# Side-chain replacements in a minibinder against a Nitrososphaerota protein

The target was a cyclic nucleotide-binding domain-containing protein from Nitrososphaerota.

Target sequence, possibly a single domain: MGEIGEVMHLARSGRLIVKLSSEARPGEILVDASGKRVGKIAELIGPVKAPYASVIPMTDRTAKLVGAKVFSAGMAKPARRQRR

Starting binder sequence: QPKIVDIYVSASEKTRKRMISEMRKRSKNPGLFRFIPEKEGDEDYDEETIDMLAEQAEKVLNQ

All structures and outcomes described here were predicted by computation, and none has been checked by experiment.

## The binder's loops

The first mutant carried E38T, at a binder loop position whose glutamate only grazed the target's E43 and L44. Computed binding went up, and the mutant became the working design. The threonine was similarly peripheral, although the binder's Y45 now packed against the target's E43. Removing a negative charge near that target glutamate may have relieved some repulsion.

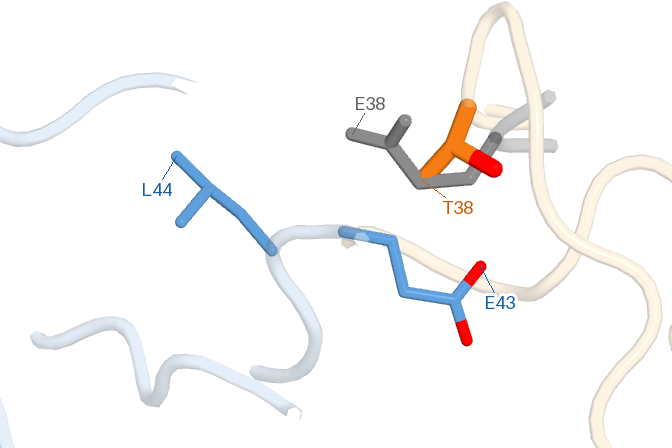
Binder replacement E38T beside target E43 and L44, with the old side chain in gray, the new one in orange and target residues in blue. Throughout, dashed lines are the polar contacts of just the one model drawn; only those that persist from model to model count as bonds in the text.

The binder's own E43, which hydrogen-bonded to the target's S13 and lay against its R15 in a salt bridge, was changed in E43Y. The replacement was predicted to be tolerated, without a gain, and was not kept. Tyrosine retained a hydrogen bond to S13 and packed against both S13 and R15, which may have offset the lost charge pairing.

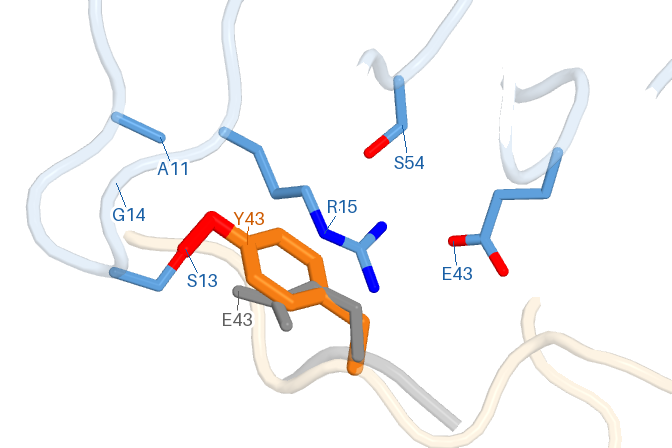
Binder replacement E43Y with target A11, S13, G14, R15, E43 and S54.

S10P replaced a binder loop serine that had only marginal contact with the target's E43. The modelled interaction got stronger, and P10 entered the working design. Proline made no more contact than serine had. Because its ring restricts the backbone, it may have helped to hold the loop following strand 1 in a suitable shape.

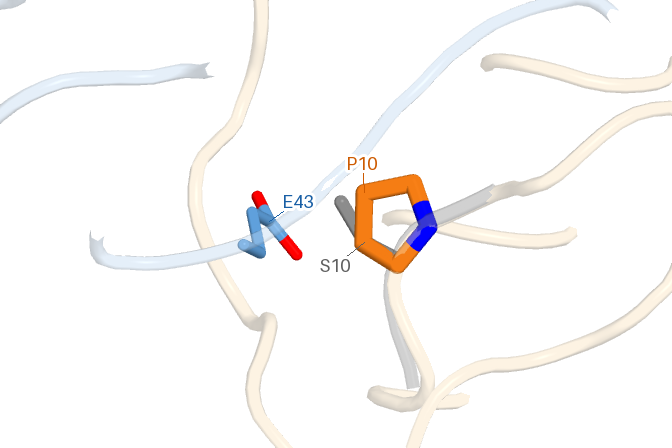
Binder replacement S10P near target E43.

## Helix 2 and strand 1 around the target's P47 loop

In helix 2 of the binder, V60 rested on the target's P47 and was shortened by V60A. This was predicted to impair binding, so valine stayed. Alanine made no persistent contact with the target, and the binder's Q56 lost its packing against the target's A50. A methyl group was probably too short to cover the nonpolar proline ring.

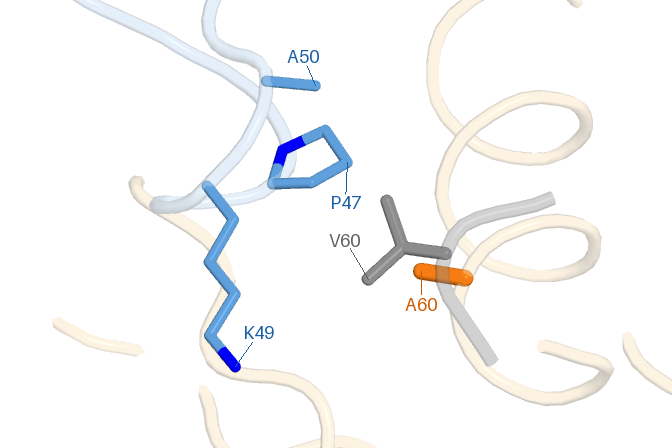
Binder replacement V60A with target P47, K49 and A50.

Y8R altered strand 1 of the binder, where the tyrosine packed against the target's L44, I45, V48 and P51 and shared a backbone hydrogen bond with its G46. Computed binding was essentially unchanged, and the working design kept Y8. Arginine lost the contact with P51 but preserved the others, including the backbone bond. The aliphatic part of its side chain could plausibly stand in for much of the ring.

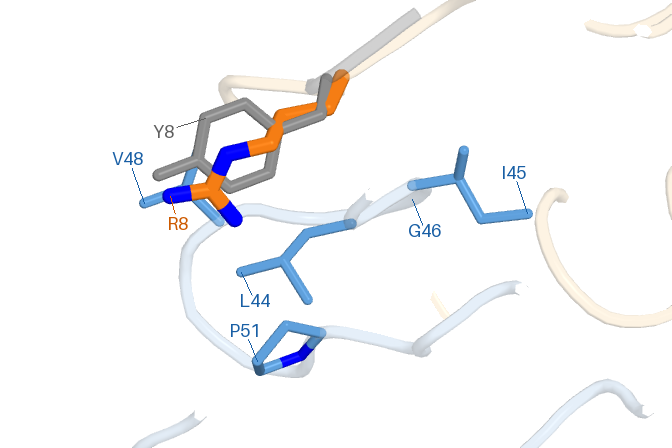
Binder replacement Y8R with target L44, I45, G46, V48 and P51.

The mutant Y8A/E40Q truncated the same tyrosine and neutralized a binder loop glutamate that lay at the fringe of the target's P26, A42 and E43. It was about level with the working design by the score and was set aside. A8 packed only against the target's I45 but still bonded to the G46 backbone, Q40 had no lasting contact, and the binder's D46 gained a hydrogen bond to the target's H9. Together with Y8R, this suggested that backbone pairing mattered more than the ring at position 8, though compensation by E40Q could not be excluded.

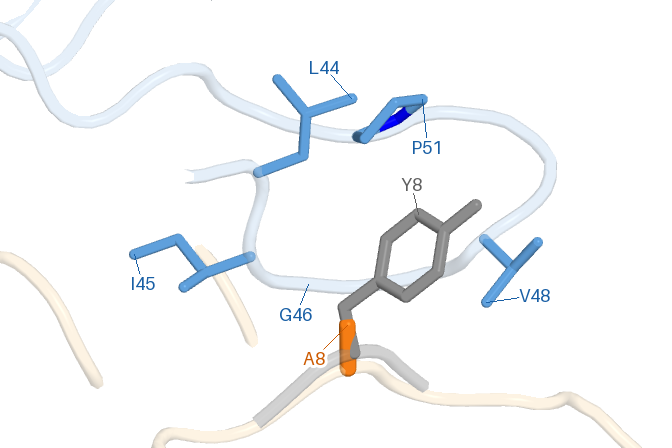
Binder replacement Y8A with target L44, I45, G46, V48 and P51.

V60I enlarged the binder valine that lay on the target's P47. The modelled interaction held steady, and V60 was retained. Isoleucine covered the same proline and found no further partner. Taken with V60A, the result implied that a branched nonpolar side chain was useful here and that valine was already large enough.

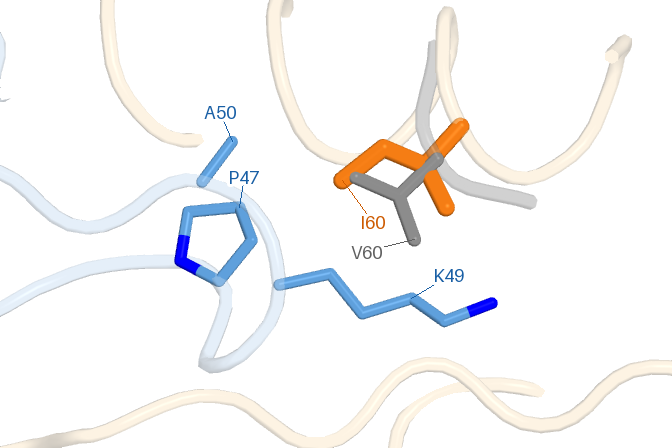
Binder replacement V60I with target P47, K49 and A50.

One helical turn earlier, the binder's Q56 packed against the target's P47, A50 and Y52. Its replacement, Q56S, was predicted to be neutral and was not carried forward. Serine still touched P47 and Y52 but no longer reached A50, so that contact appeared to be dispensable.

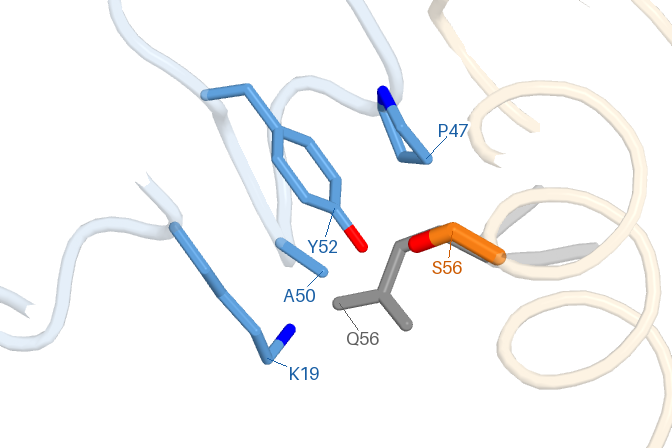
Binder replacement Q56S with target K19, P47, A50 and Y52.

## Contacts with the target's strands

T49L changed a threonine in the binder's helix 2 that hydrogen-bonded to the target's H9 and packed against its I17. The mutant was inferior by the score and was discarded. Leucine touched the target's I17 and I45 but could not form the hydrogen bond. The binder's Y45 also lost its contacts with the target's I17 and E43, and new hydrogen bonds from binder D46 to target H9 and from binder Q56 to the backbone of target A50 did not compensate. The larger side chain probably both removed a useful hydroxyl and crowded the neighbouring tyrosine.

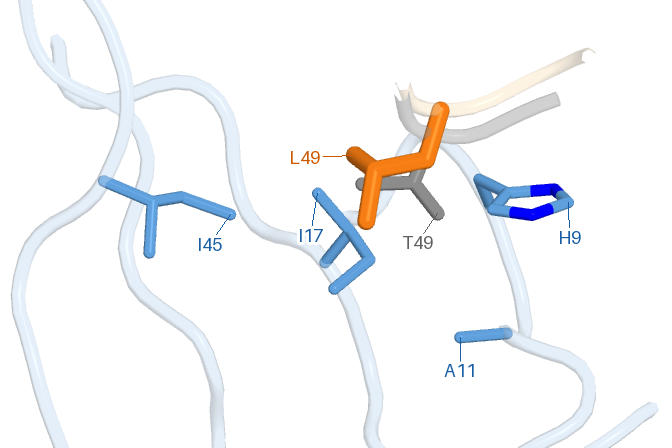
Binder replacement T49L with target H9, A11, I17 and I45.

Y8L/P10S placed leucine at the binder tyrosine that lay over the target's L44, I45, V48 and P51, and restored serine at the proline just brushing the target's E43. The pair was predicted to be severely damaging and was rejected. No reliable binding geometry emerged, so there were no new contacts to interpret. Serine at position 10 had been compatible with the earlier complexes, and position 8 had accepted other residues, which left it unclear whether the leucine or the combination was responsible.

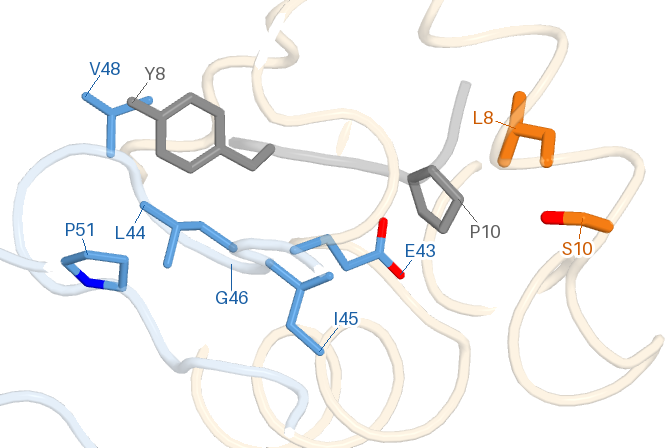
Binder replacements Y8L/P10S, superimposed on the earlier design's pose, with target E43, L44, I45, G46, V48 and P51.

K14R/L53V combined a replacement in the binder's helix 1, where K14 had no regular contact with the target, with one in helix 2, where L53 packed against the target's I45, G46 and Y52. The pair was predicted to improve binding, and both replacements joined the working design. R14 likewise formed no stable contact, while V53 kept I45 and Y52 and withdrew from G46. The smaller side chain may have let the helix sit more comfortably, or arginine may have acted through the binder's fold, but the two were never tested separately.

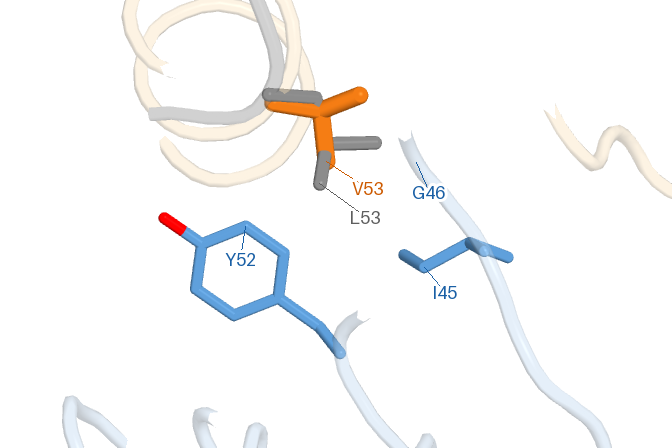
Binder replacement L53V with target I45, G46 and Y52.

## The binder's long loop and the structures flanking it

D46E lengthened a binder loop aspartate that packed against the target's A11 and R12 and hydrogen-bonded to the R12 backbone. Computed binding went down, and D46 remained. Glutamate made the same contacts, and the binder's I7 and P10 gained packing against the target's P47 and I45, respectively, so the contacts did not explain the decline. Holding a longer, more flexible side chain in the same place may have been more costly.

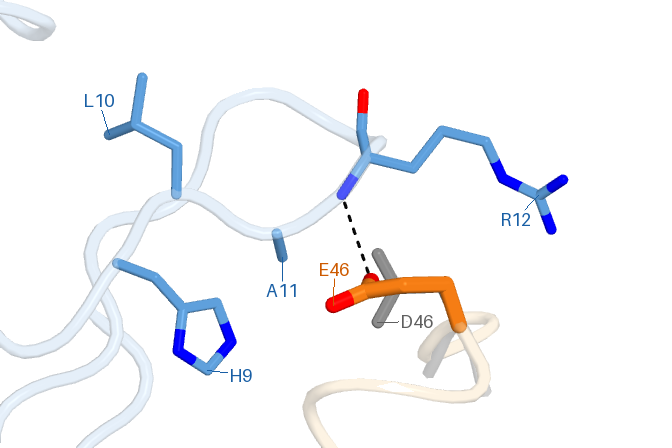
Binder replacement D46E with target H9, L10, A11 and R12.

Q56L put a nonpolar residue in place of the helix 2 glutamine lying against the target's P47, A50 and Y52. The modelled interaction got weaker, and the mutant was dropped. Leucine touched the same residues and the binder's I7 reached P47, but binder D46 lost target A11 and binder M52 lost target I17. Since serine had been tolerated, the position seemed to suit polar side chains, whereas the branched leucine may have shifted the helix.

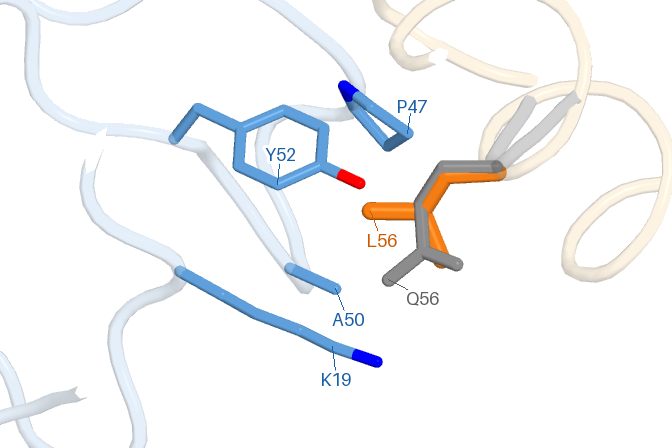
Binder replacement Q56L with target K19, P47, A50 and Y52.

G41A added a methyl group to a binder loop glycine that scarcely contacted the target's E43. The replacement was predicted to be damaging, so glycine was kept. Alanine did pack against that glutamate, but a methyl group has little to offer a charged partner. The loop may also have needed a backbone conformation that glycine adopts more easily.

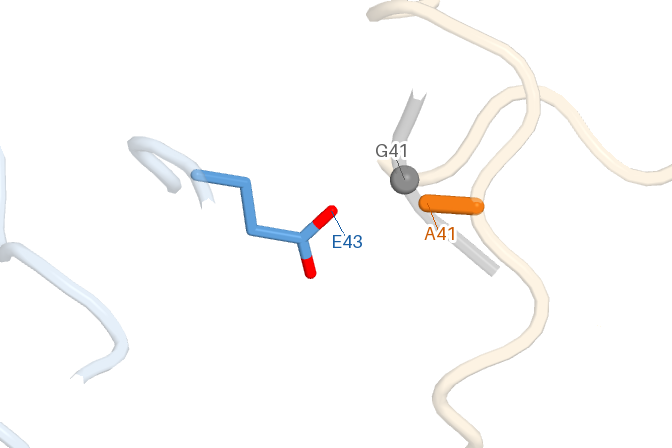
Binder replacement G41A beside target E43.

In strand 1, I7A shortened the binder isoleucine that packed against the target's G46. Computed binding fell sharply, and the working design retained I7. Alanine only skimmed the target's G46, P47 and V48, while the binder's P10, T38 and A57 picked up packing against the target's I45, E43 and P47, respectively. Glycine leaves the target backbone exposed, and isoleucine probably filled the space above it. It may also have supported the binder's own core.

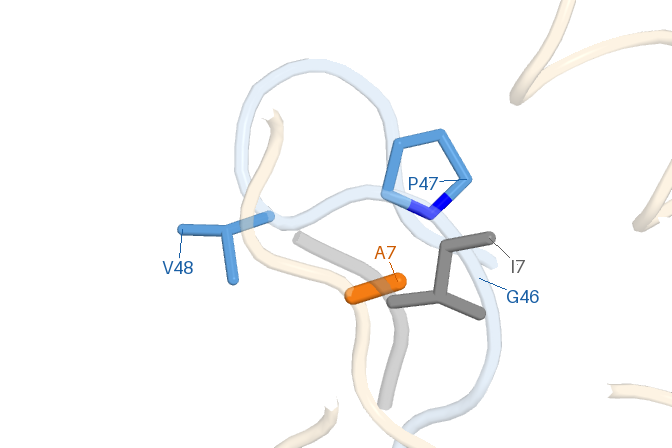
Binder replacement I7A with target G46, P47 and V48.

T38A removed the hydroxyl from the binder's T38, which by this stage hydrogen-bonded to the target's E43. Predicted binding hardly moved, and threonine stayed. Alanine had only a glancing contact with that glutamate, so the hydrogen bond appeared to contribute little. This agreed with the idea that E38T had helped mainly by removing the binder's glutamate.

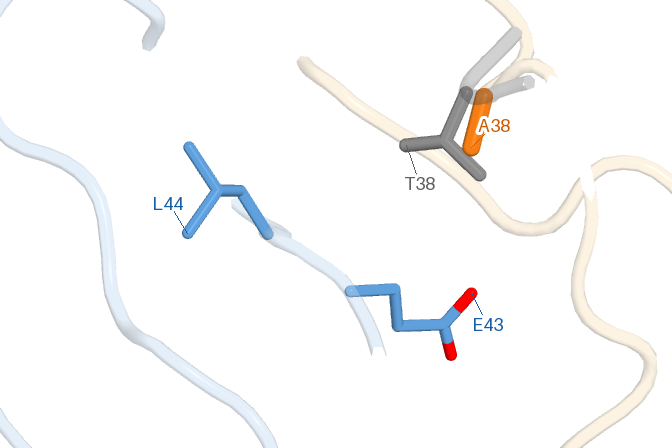
Binder replacement T38A with target E43 and L44.

Y8M/Y45A replaced two binder tyrosines: Y8, which covered the target's L44, I45, V48 and P51, and the loop residue Y45, which packed against the target's E43, I45 and S54 and hydrogen-bonded to E43 and S54. The mutant was far inferior by the score and was not adopted. M8 of the binder kept the backbone bond to target G46 and all its packing except P51, whereas A45 lost steady contact altogether. The binder's T38 also lost its hydrogen bond, while its D42 formed a salt bridge with target R15 and a backbone hydrogen bond to target E43. Loss of the Y45 ring and hydroxyl was a plausible cause, but neither replacement was examined alone.

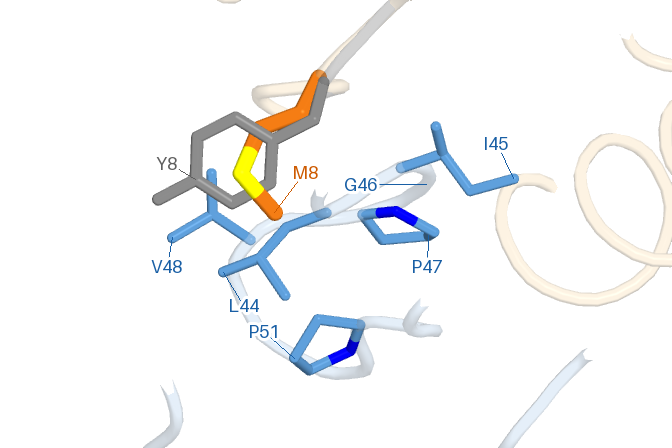
Binder replacement Y8M with target L44, I45, G46, P47, V48 and P51.

## The resulting interface

The best design carried S10P/K14R/E38T/L53V. It was far superior to the starting binder by the score, and its interface was predicted with confidence.

Final binder sequence: QPKIVDIYVPASERTRKRMISEMRKRSKNPGLFRFIPTKEGDEDYDEETIDMVAEQAEKVLNQ

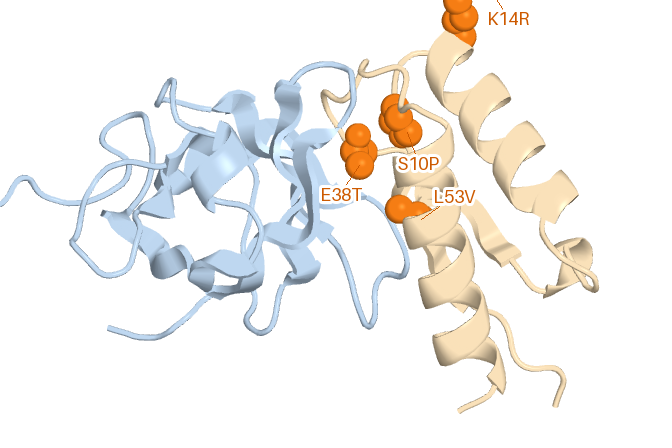
The whole final complex, with the target in pale blue, the binder in pale orange and the side chains that differ from the start as orange spheres.

The predictions favored a binder strand paired with the target backbone, through binder D6 to target V48 and binder Y8 to target G46, with a bulky nonpolar residue such as I7 between them. Position 8 accepted arginine and, alongside E40Q, alanine, although leucine and methionine appeared only in pairs that fared very poorly.

Along the binder's helix 2, they favored a small hydrogen-bonding residue at 49 facing target H9, a polar residue at 56, and valine or isoleucine at 60 over target P47. V53, introduced together with R14, lay against target I45 and Y52. The binder's M52 covered target M8, H9, I17 and Y52 but was never varied.

In the binder's loops, the preferred residues were proline at 10, a small uncharged residue at 38, glycine at 41 and aspartate at 46 against the target's R12 backbone. Y45 appeared worth preserving for its contacts with target E43, I45 and S54, while binder position 43 accepted either glutamate or tyrosine beside target S13 and R15. The predictions argued against shrinking I7 or V60 to alanine, placing leucine at 49 or 56, enlarging G41 or D46, and keeping a glutamate at 38 near the target's E43.